A phenylalanine near the start of the chain stood out on this target, a head-tail adaptor protein from Alphaproteobacteria. It began a run of hydrophobic helical side chains bordered by arginines. The binder was a helical minibinder of 93 residues. All structures and outcomes here were computed rather than measured, with each effect inferred by comparing predicted interfaces.

Target sequence: MSFPEVRARLDDAVFRRFGEDATYVSRFGQTIENVRVIRKEPDEEPRFGDSRVIMSTCRLRVRRSQVRDIGENDRFILIEDGAEIEILVTGDPMLNARRTIWTTGAERVDVSR

Starting binder sequence: SAVEKLKSALEEAYEDDSPESAERVQDALYEVIASLSREELIEVITEVGEELKKKYGVSSSGLLALSGGADRADFSIVDIFAVAAEELLELLQ

Backbone model:
Amino acid sequence: MSFPEVRARLDDAVFRRFGEDATYVSRFGQTIENVRVIRKEPDEEPRFGDSRVIMSTCRLRVRRSQVRDIGENDRFILIEDGAEIEILVTGDPMLNARRTIWTTGAERVDVSR
Amino acid sequence: SAVEKLKSALEEAYEDDSPESAERVQDALYEVIASLSREELIEVITEVGEELKKKYGVSSSGLLALSGGADRADFSIVDIFAVAAEELLELLQ
């Protein structure tokens, strides 16, 4: 089995175990269903700069094989505790060295409606 | 435990680098991923990755070649795991 195949299977295992199901919605209206995302909340959040906003900042990871291009203002729609939430892409999306995983800054924008 | 199985499989693969030992390392890693919390997995992968670098002398140039997508012809399963460990940590952190 080739190294790229081993890496892809390991990535899939991690996304299955620790990811969440989402729908990708581009800023141009394109949708992709059944996308798997991994969220990471920062260890320490800034509190004084964002005190008026009830959004949580996070880092979001998604496989390029599922979402080829990500841009600022794209969105991911998830179900959390039975409620729909929306994650807005806010940072500069970056690919890993193998160009297989997107990492981007993001914010949860719909918190308890 | 799944962690002991992974450590044992890596030791065996270092001593006898074969398709069978590589498969056992992968199976053990899948079991660890499936059974640990995210935080526990980060700790284990960090510790095991550092042990591999120290004990088996995994080289930075070999890691760069694997990151560049080079096929594995001359890489051991231990080298492959060391690179995979860094990427797994990146996904989890």

In the starting model, binder helix 2 lay along the target's R9, L10, A13, V14 and R17. Helix 3 met the target's F18, and helix 5 stretched from that first phenylalanine, F3, to F15 and I101. Each variant was built on the best design so far, called the working design.

The first variant replaced Y with L at position 30 and R with M at position 72, and it was predicted to be a far stronger binder. In helix 2, L30 kept the tyrosine's packing on the target's R9 and L10 but lost its contact with A13 and its hydrogen bond to R9. The binder's Q26 now hydrogen-bonded to R9 instead. In a loop, R72 had only grazed the target, whereas M72 settled against its M1, S2 and F3. An uncharged side chain plausibly suited that greasy end, though neither replacement was tested alone. Both entered the working design.

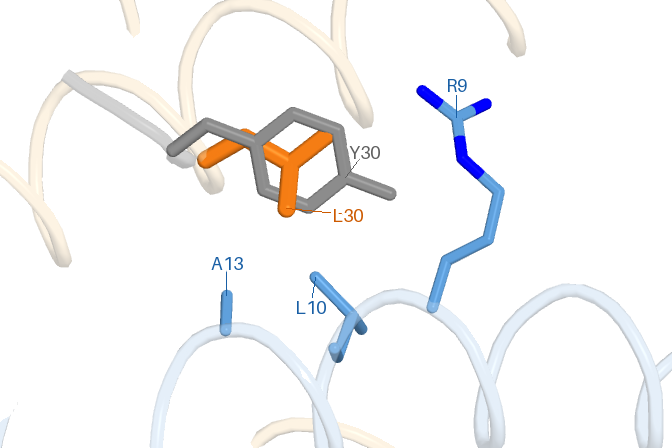
Y to L at position 30 near the target's R9, L10 and A13, with the old side chain gray, the new one orange and target residues blue. Only one of the repeated predictions is pictured each time, with dashes for its possible hydrogen bonds; the discussion ignores those that don't recur across predictions.

Following I to R at position 33 and F to I at position 81, the target was expected to be bound far worse, and the model found no reliable placement for the binder. I33 had rested on the target's A13 and V14, and F81, in helix 5, on V6. A charge on that nonpolar surface or the missing ring could have been responsible. The pair was dropped.

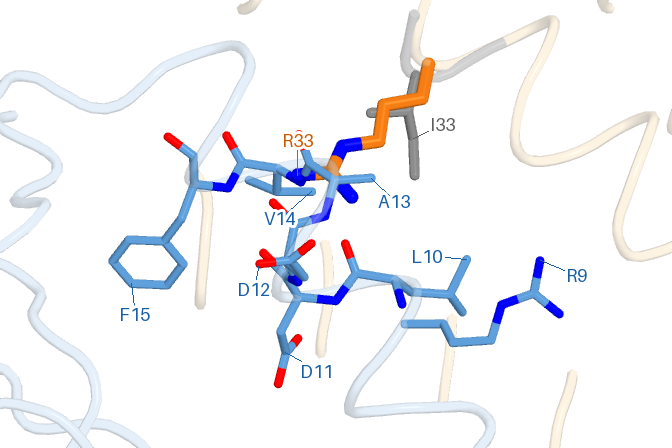
I to R at position 33, overlaid on the earlier design's pose, with target residues R9 through F15.

Predicted binding after M to P at position 72 was on par with the working design. Proline gave up the target's M1 and S2 but still touched F3, suggesting that the first two contacts mattered little. Methionine stayed.

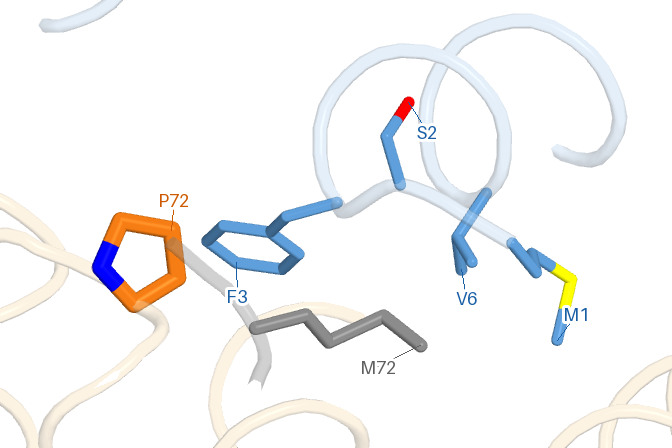
M to P at position 72 beside the target's M1, S2, F3 and V6.

With R to A at position 38 and M to F at position 72, computed binding fell sharply and no dependable pose emerged. R38, in helix 3, had leaned on the target's F18 and hydrogen-bonded to the backbone of R39. Alanine's side chain could not make that bond, and a rigid ring at 72 may have fitted poorly near F3. The two effects could not be separated, and neither replacement was kept.

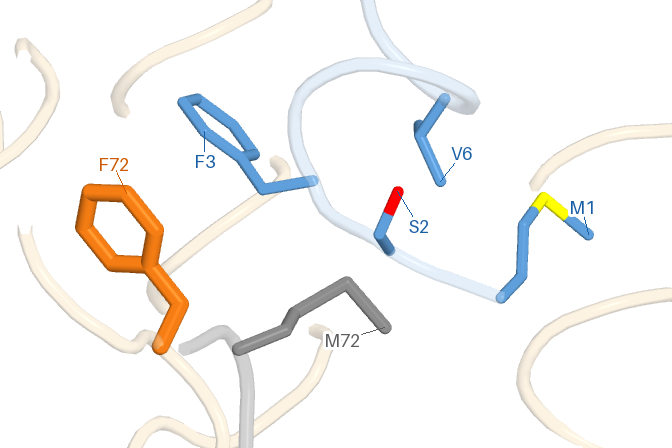
M to F at position 72 beside the target's M1, S2, F3 and V6.

The variant with Q to R at position 26 and S to A at position 35 was modelled as an equally effective binder. Q26 had hydrogen-bonded to the target's R9 and the backbone of V6. Arginine lost those bonds and brought a like charge near R9, but packed on M1 and V6, perhaps in compensation. Position 35 only brushed the target's R17 either way. The working design was unchanged.

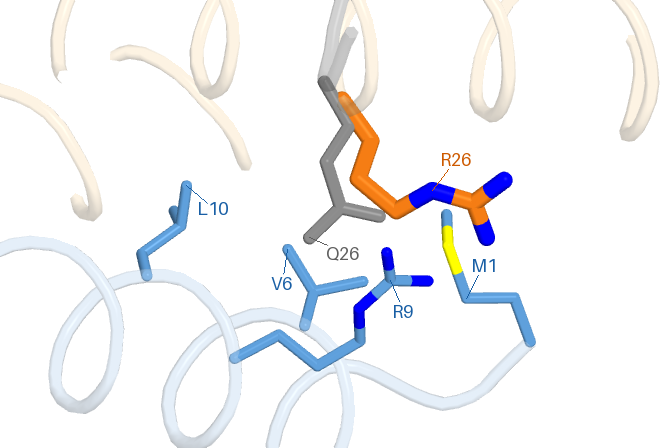
Q to R at position 26 with the target's M1, V6, R9 and L10.

After S to K at position 37 and L to A at position 88, the target was predicted to be held less well. Loop position 37 remained on the fringe of the target's R17 and F18. In helix 5, L88 had packed on the target's R7 and L10, while alanine scarcely reached D11 and V14. Lost hydrophobic bulk was the likelier cause, and both were discarded.

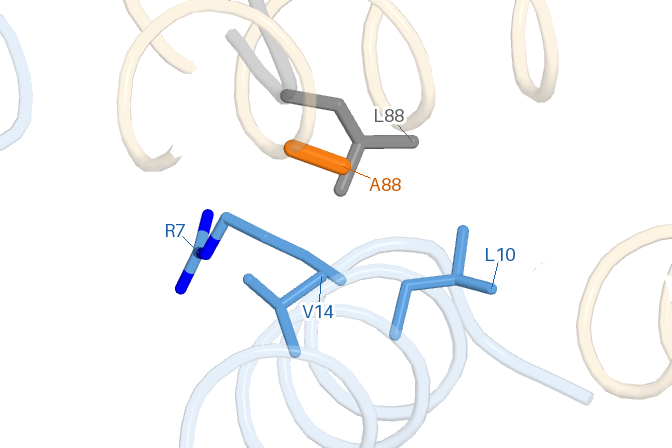
L to A at position 88 facing the target's R7, L10 and V14.

Modelled binding after L to V at position 92 was worse than that of the working design. Near the end of helix 5, valine kept leucine's contact with the target's F18 and added V14, so the contacts did not explain the loss. Valine's lower helix propensity may have contributed. Leucine was retained.

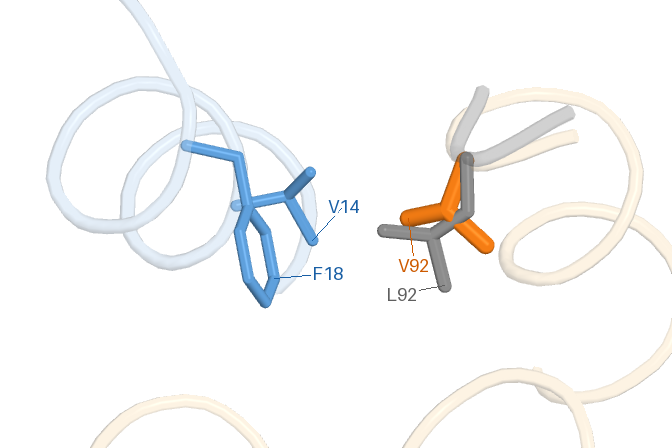
L to V at position 92 next to the target's V14 and F18.

When F became W at position 81, predicted binding went down. The larger ring reached the target's L10 as well as V6, but the binder's Q26 lost its hydrogen bond to the V6 backbone. Tryptophan may have crowded the site, and it was set aside.

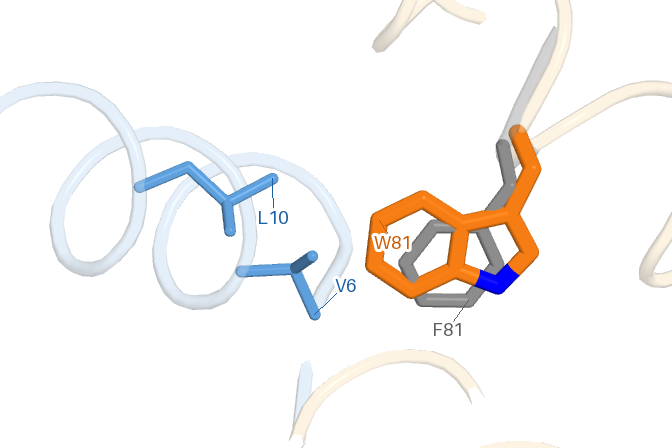
F to W at position 81 against the target's V6 and L10.

Replacing L with I at position 88 gave a stronger predicted binder. The side chain's packing moved from the target's R7 and L10 to V14, which the binder's L92 now touched too. Leucine and isoleucine are the same size, so the gain probably came from shape, with the branch near the backbone fitting this surface better. I88 joined the working design.

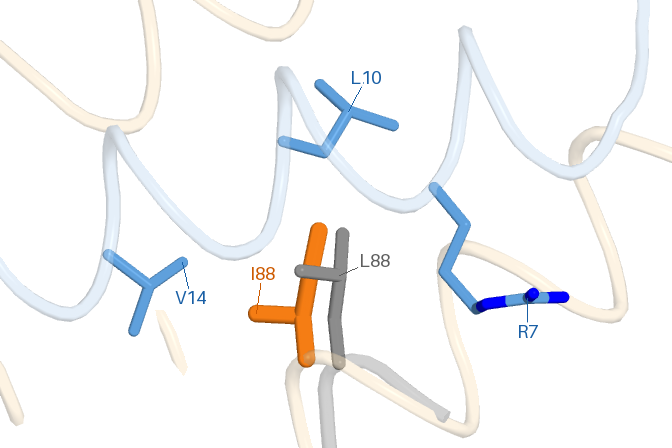
L to I at position 88 with the target's R7, L10 and V14.

Following L to H at position 36 and V to I at position 48, the target was expected to be bound as well as before. Loop position 36 hydrogen-bonded to the target's R17 through its backbone, which histidine could do equally well. Position 48, in helix 3, had no lasting target contact in either form. Neither was carried forward.

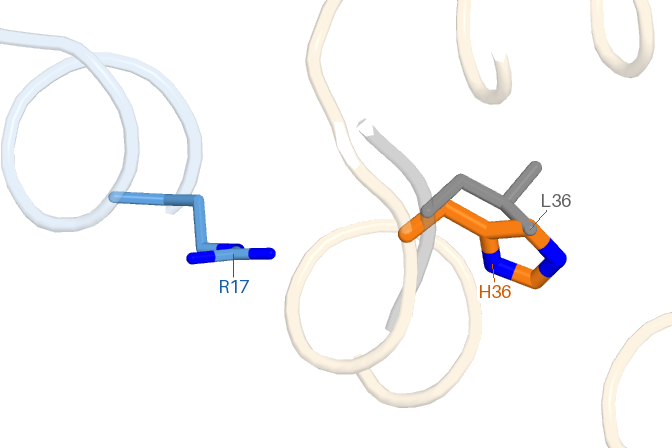
L to H at position 36 beside the target's R17.

Computed binding after A to L at position 84 and A to I at position 85 was better than that of the working design. A84, in helix 5, had hardly reached the target's F3 and L10, whereas leucine packed on both and on R7. I85, like the alanine before it, stayed clear of the target. Filling a hydrophobic gap at 84 was the natural reading, although an indirect effect of I85 could not be excluded. Both were adopted.

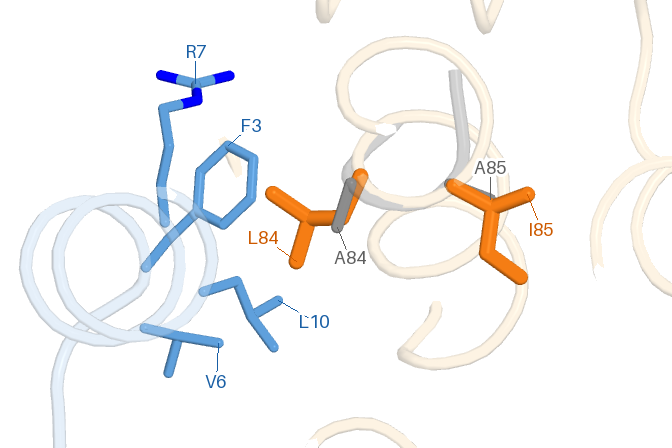
A to L at position 84 and A to I at position 85, with the target's F3, V6, R7 and L10.

With Q to M at position 93, predicted binding stayed put. This last binder residue had made backbone hydrogen bonds to the target's R59 and R61. Methionine kept only the one to R59, so the other seemed dispensable. Glutamine remained.

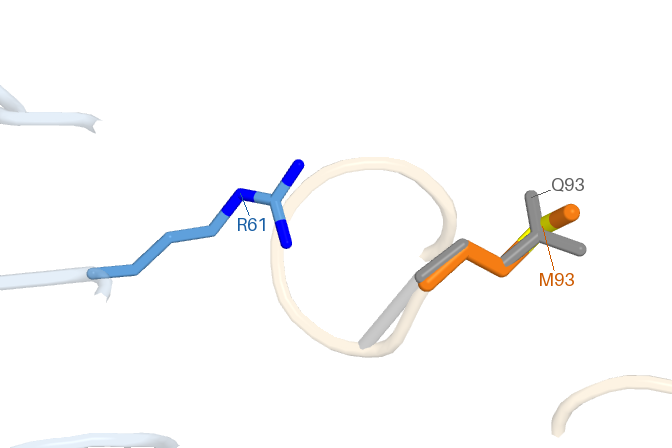
Q to M at position 93 near the target's R61.

The variant with E to Q at position 87 and L to Y at position 91, both in helix 5, was a weaker binder in the model. Neutral glutamine lost the salt bridges to the target's R7 and R98, and merely rested on R98. Tyrosine kept leucine's packing on the target's V14, F15 and I101, lost R61 and hydrogen-bonded to D11. The missing charge was a plausible cause, though not an isolated one. The pair was rejected.

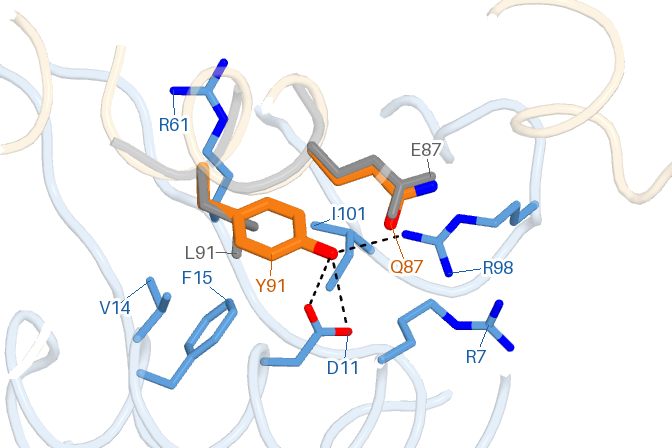
L to Y at position 91 and E to Q at position 87, among the target's R7, D11, V14, F15, R61, R98 and I101.

Following L to D at position 41 and Q to E at position 93, the target was predicted to be bound worse. L41, in helix 3, had covered the target's F18, but aspartate made no stable contact, and the binder's R38 lost its bond to the R39 backbone. E93 kept only the bond to the target's R59, as the tolerated methionine had, which pointed toward position 41 without proving it. Neither was kept.

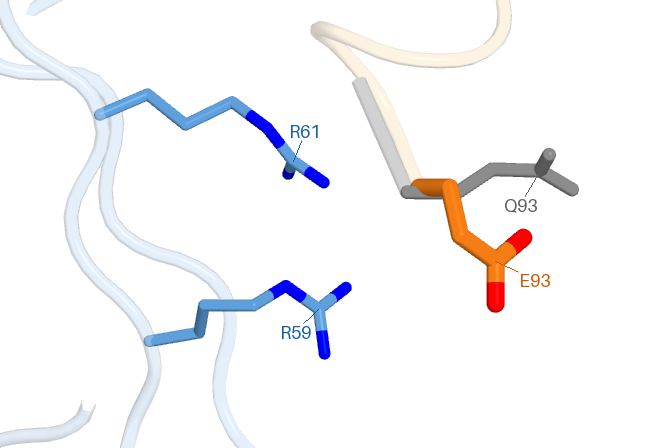
Q to E at position 93 near the target's R59 and R61.

Expected binding after L to D at position 29 and I to L at position 80 was far below that of the working design. Position 80 still packed on the target's F3, but D29, in helix 2, nearly lost the leucine's contact with L10. The binder shifted, and its L30 and F81 came off the target's R9 and V6. A carboxylate facing a hydrophobic surface was the likelier culprit. Both replacements were abandoned.

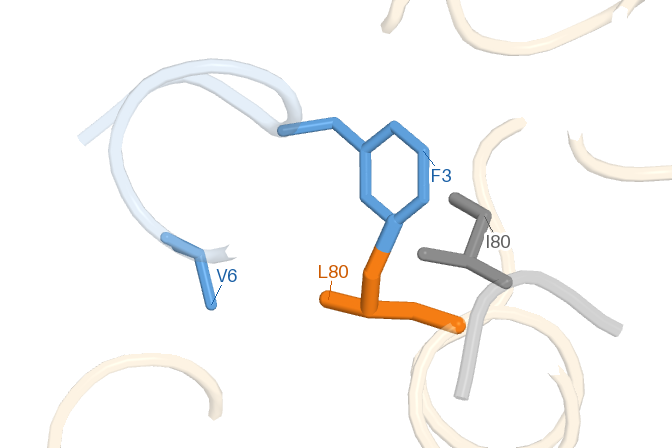
I to L at position 80 beside the target's F3 and V6.

With V to I at position 48 and E to D at position 87, modelled binding held steady. Position 48 again stayed off the target, and the shorter aspartate preserved the salt bridges to the target's R7 and R98. Charge appeared to matter more than length here. The working design stood.

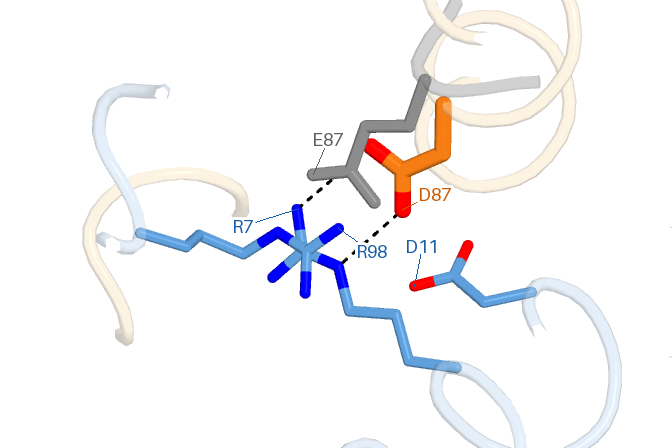
E to D at position 87 with the target's R7, D11 and R98.

The variant with I to M at position 88 and Q to D at position 93 was predicted to be a weaker binder. Methionine still met the target's V14, though perhaps less snugly than branched isoleucine. D93 traded the backbone bonds to the target's R59 and R61 for a salt bridge with K40. Either change could have caused the loss, and neither was adopted.

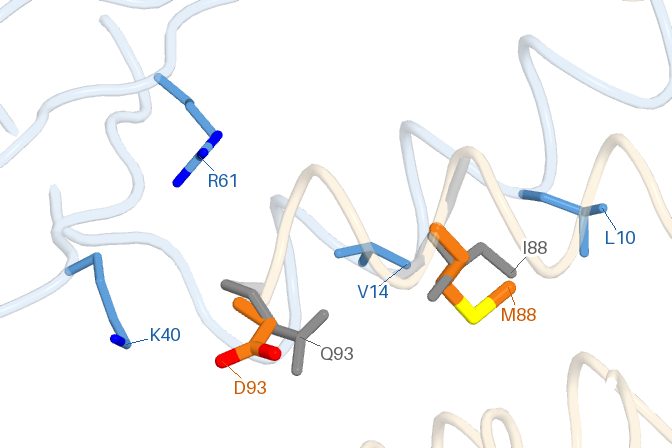
Q to D at position 93 and I to M at position 88, with the target's L10, V14, K40 and R61.

The best design overall therefore carried the new residues L30, M72, L84, I85 and I88. It was predicted to bind far better than the starting design, with a confidently modelled interface.

Final binder sequence: SAVEKLKSALEEAYEDDSPESAERVQDALLEVIASLSREELIEVITEVGEELKKKYGVSSSGLLALSGGADMADFSIVDIFAVLIEEILELLQ

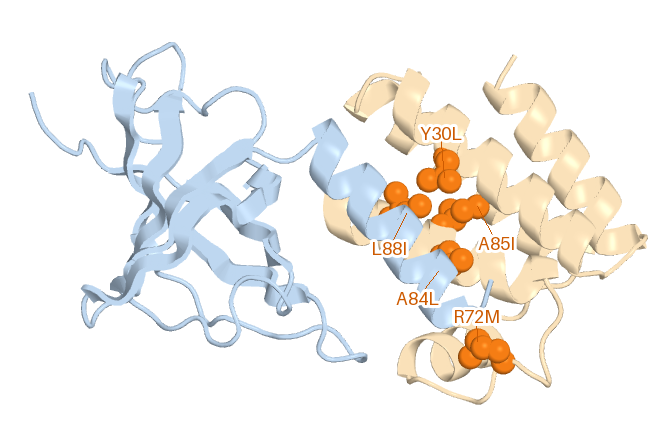
The final complex, with the target pale blue, the binder pale orange and side chains that differ from the start as orange spheres.

Taken together, the predictions favored close hydrophobic cover of the target's F3, V6, L10, V14 and F18. On the binder, that meant M72 or proline and I80 at F3, F81 at V6, L29 and L30 at L10, and L84 spanning F3 and L10. I33, I88 and L91 covered V14, while L41 and L92 met F18. Around this strip, the models favored an acid at binder position 87 for the target's R7 and R98, R38 reaching the R39 backbone, and backbone hydrogen bonds to R17. Binder positions 26, 35, 36 and 48 tolerated the replacements tried, and 93 accepted methionine.

The predictions disfavored tryptophan at 81 and valine at 92, even though both added contacts. On the evidence of paired replacements only, they also argued against charges at 29, 33 or 41, alanine at 38 or 88, and a neutral residue at 87.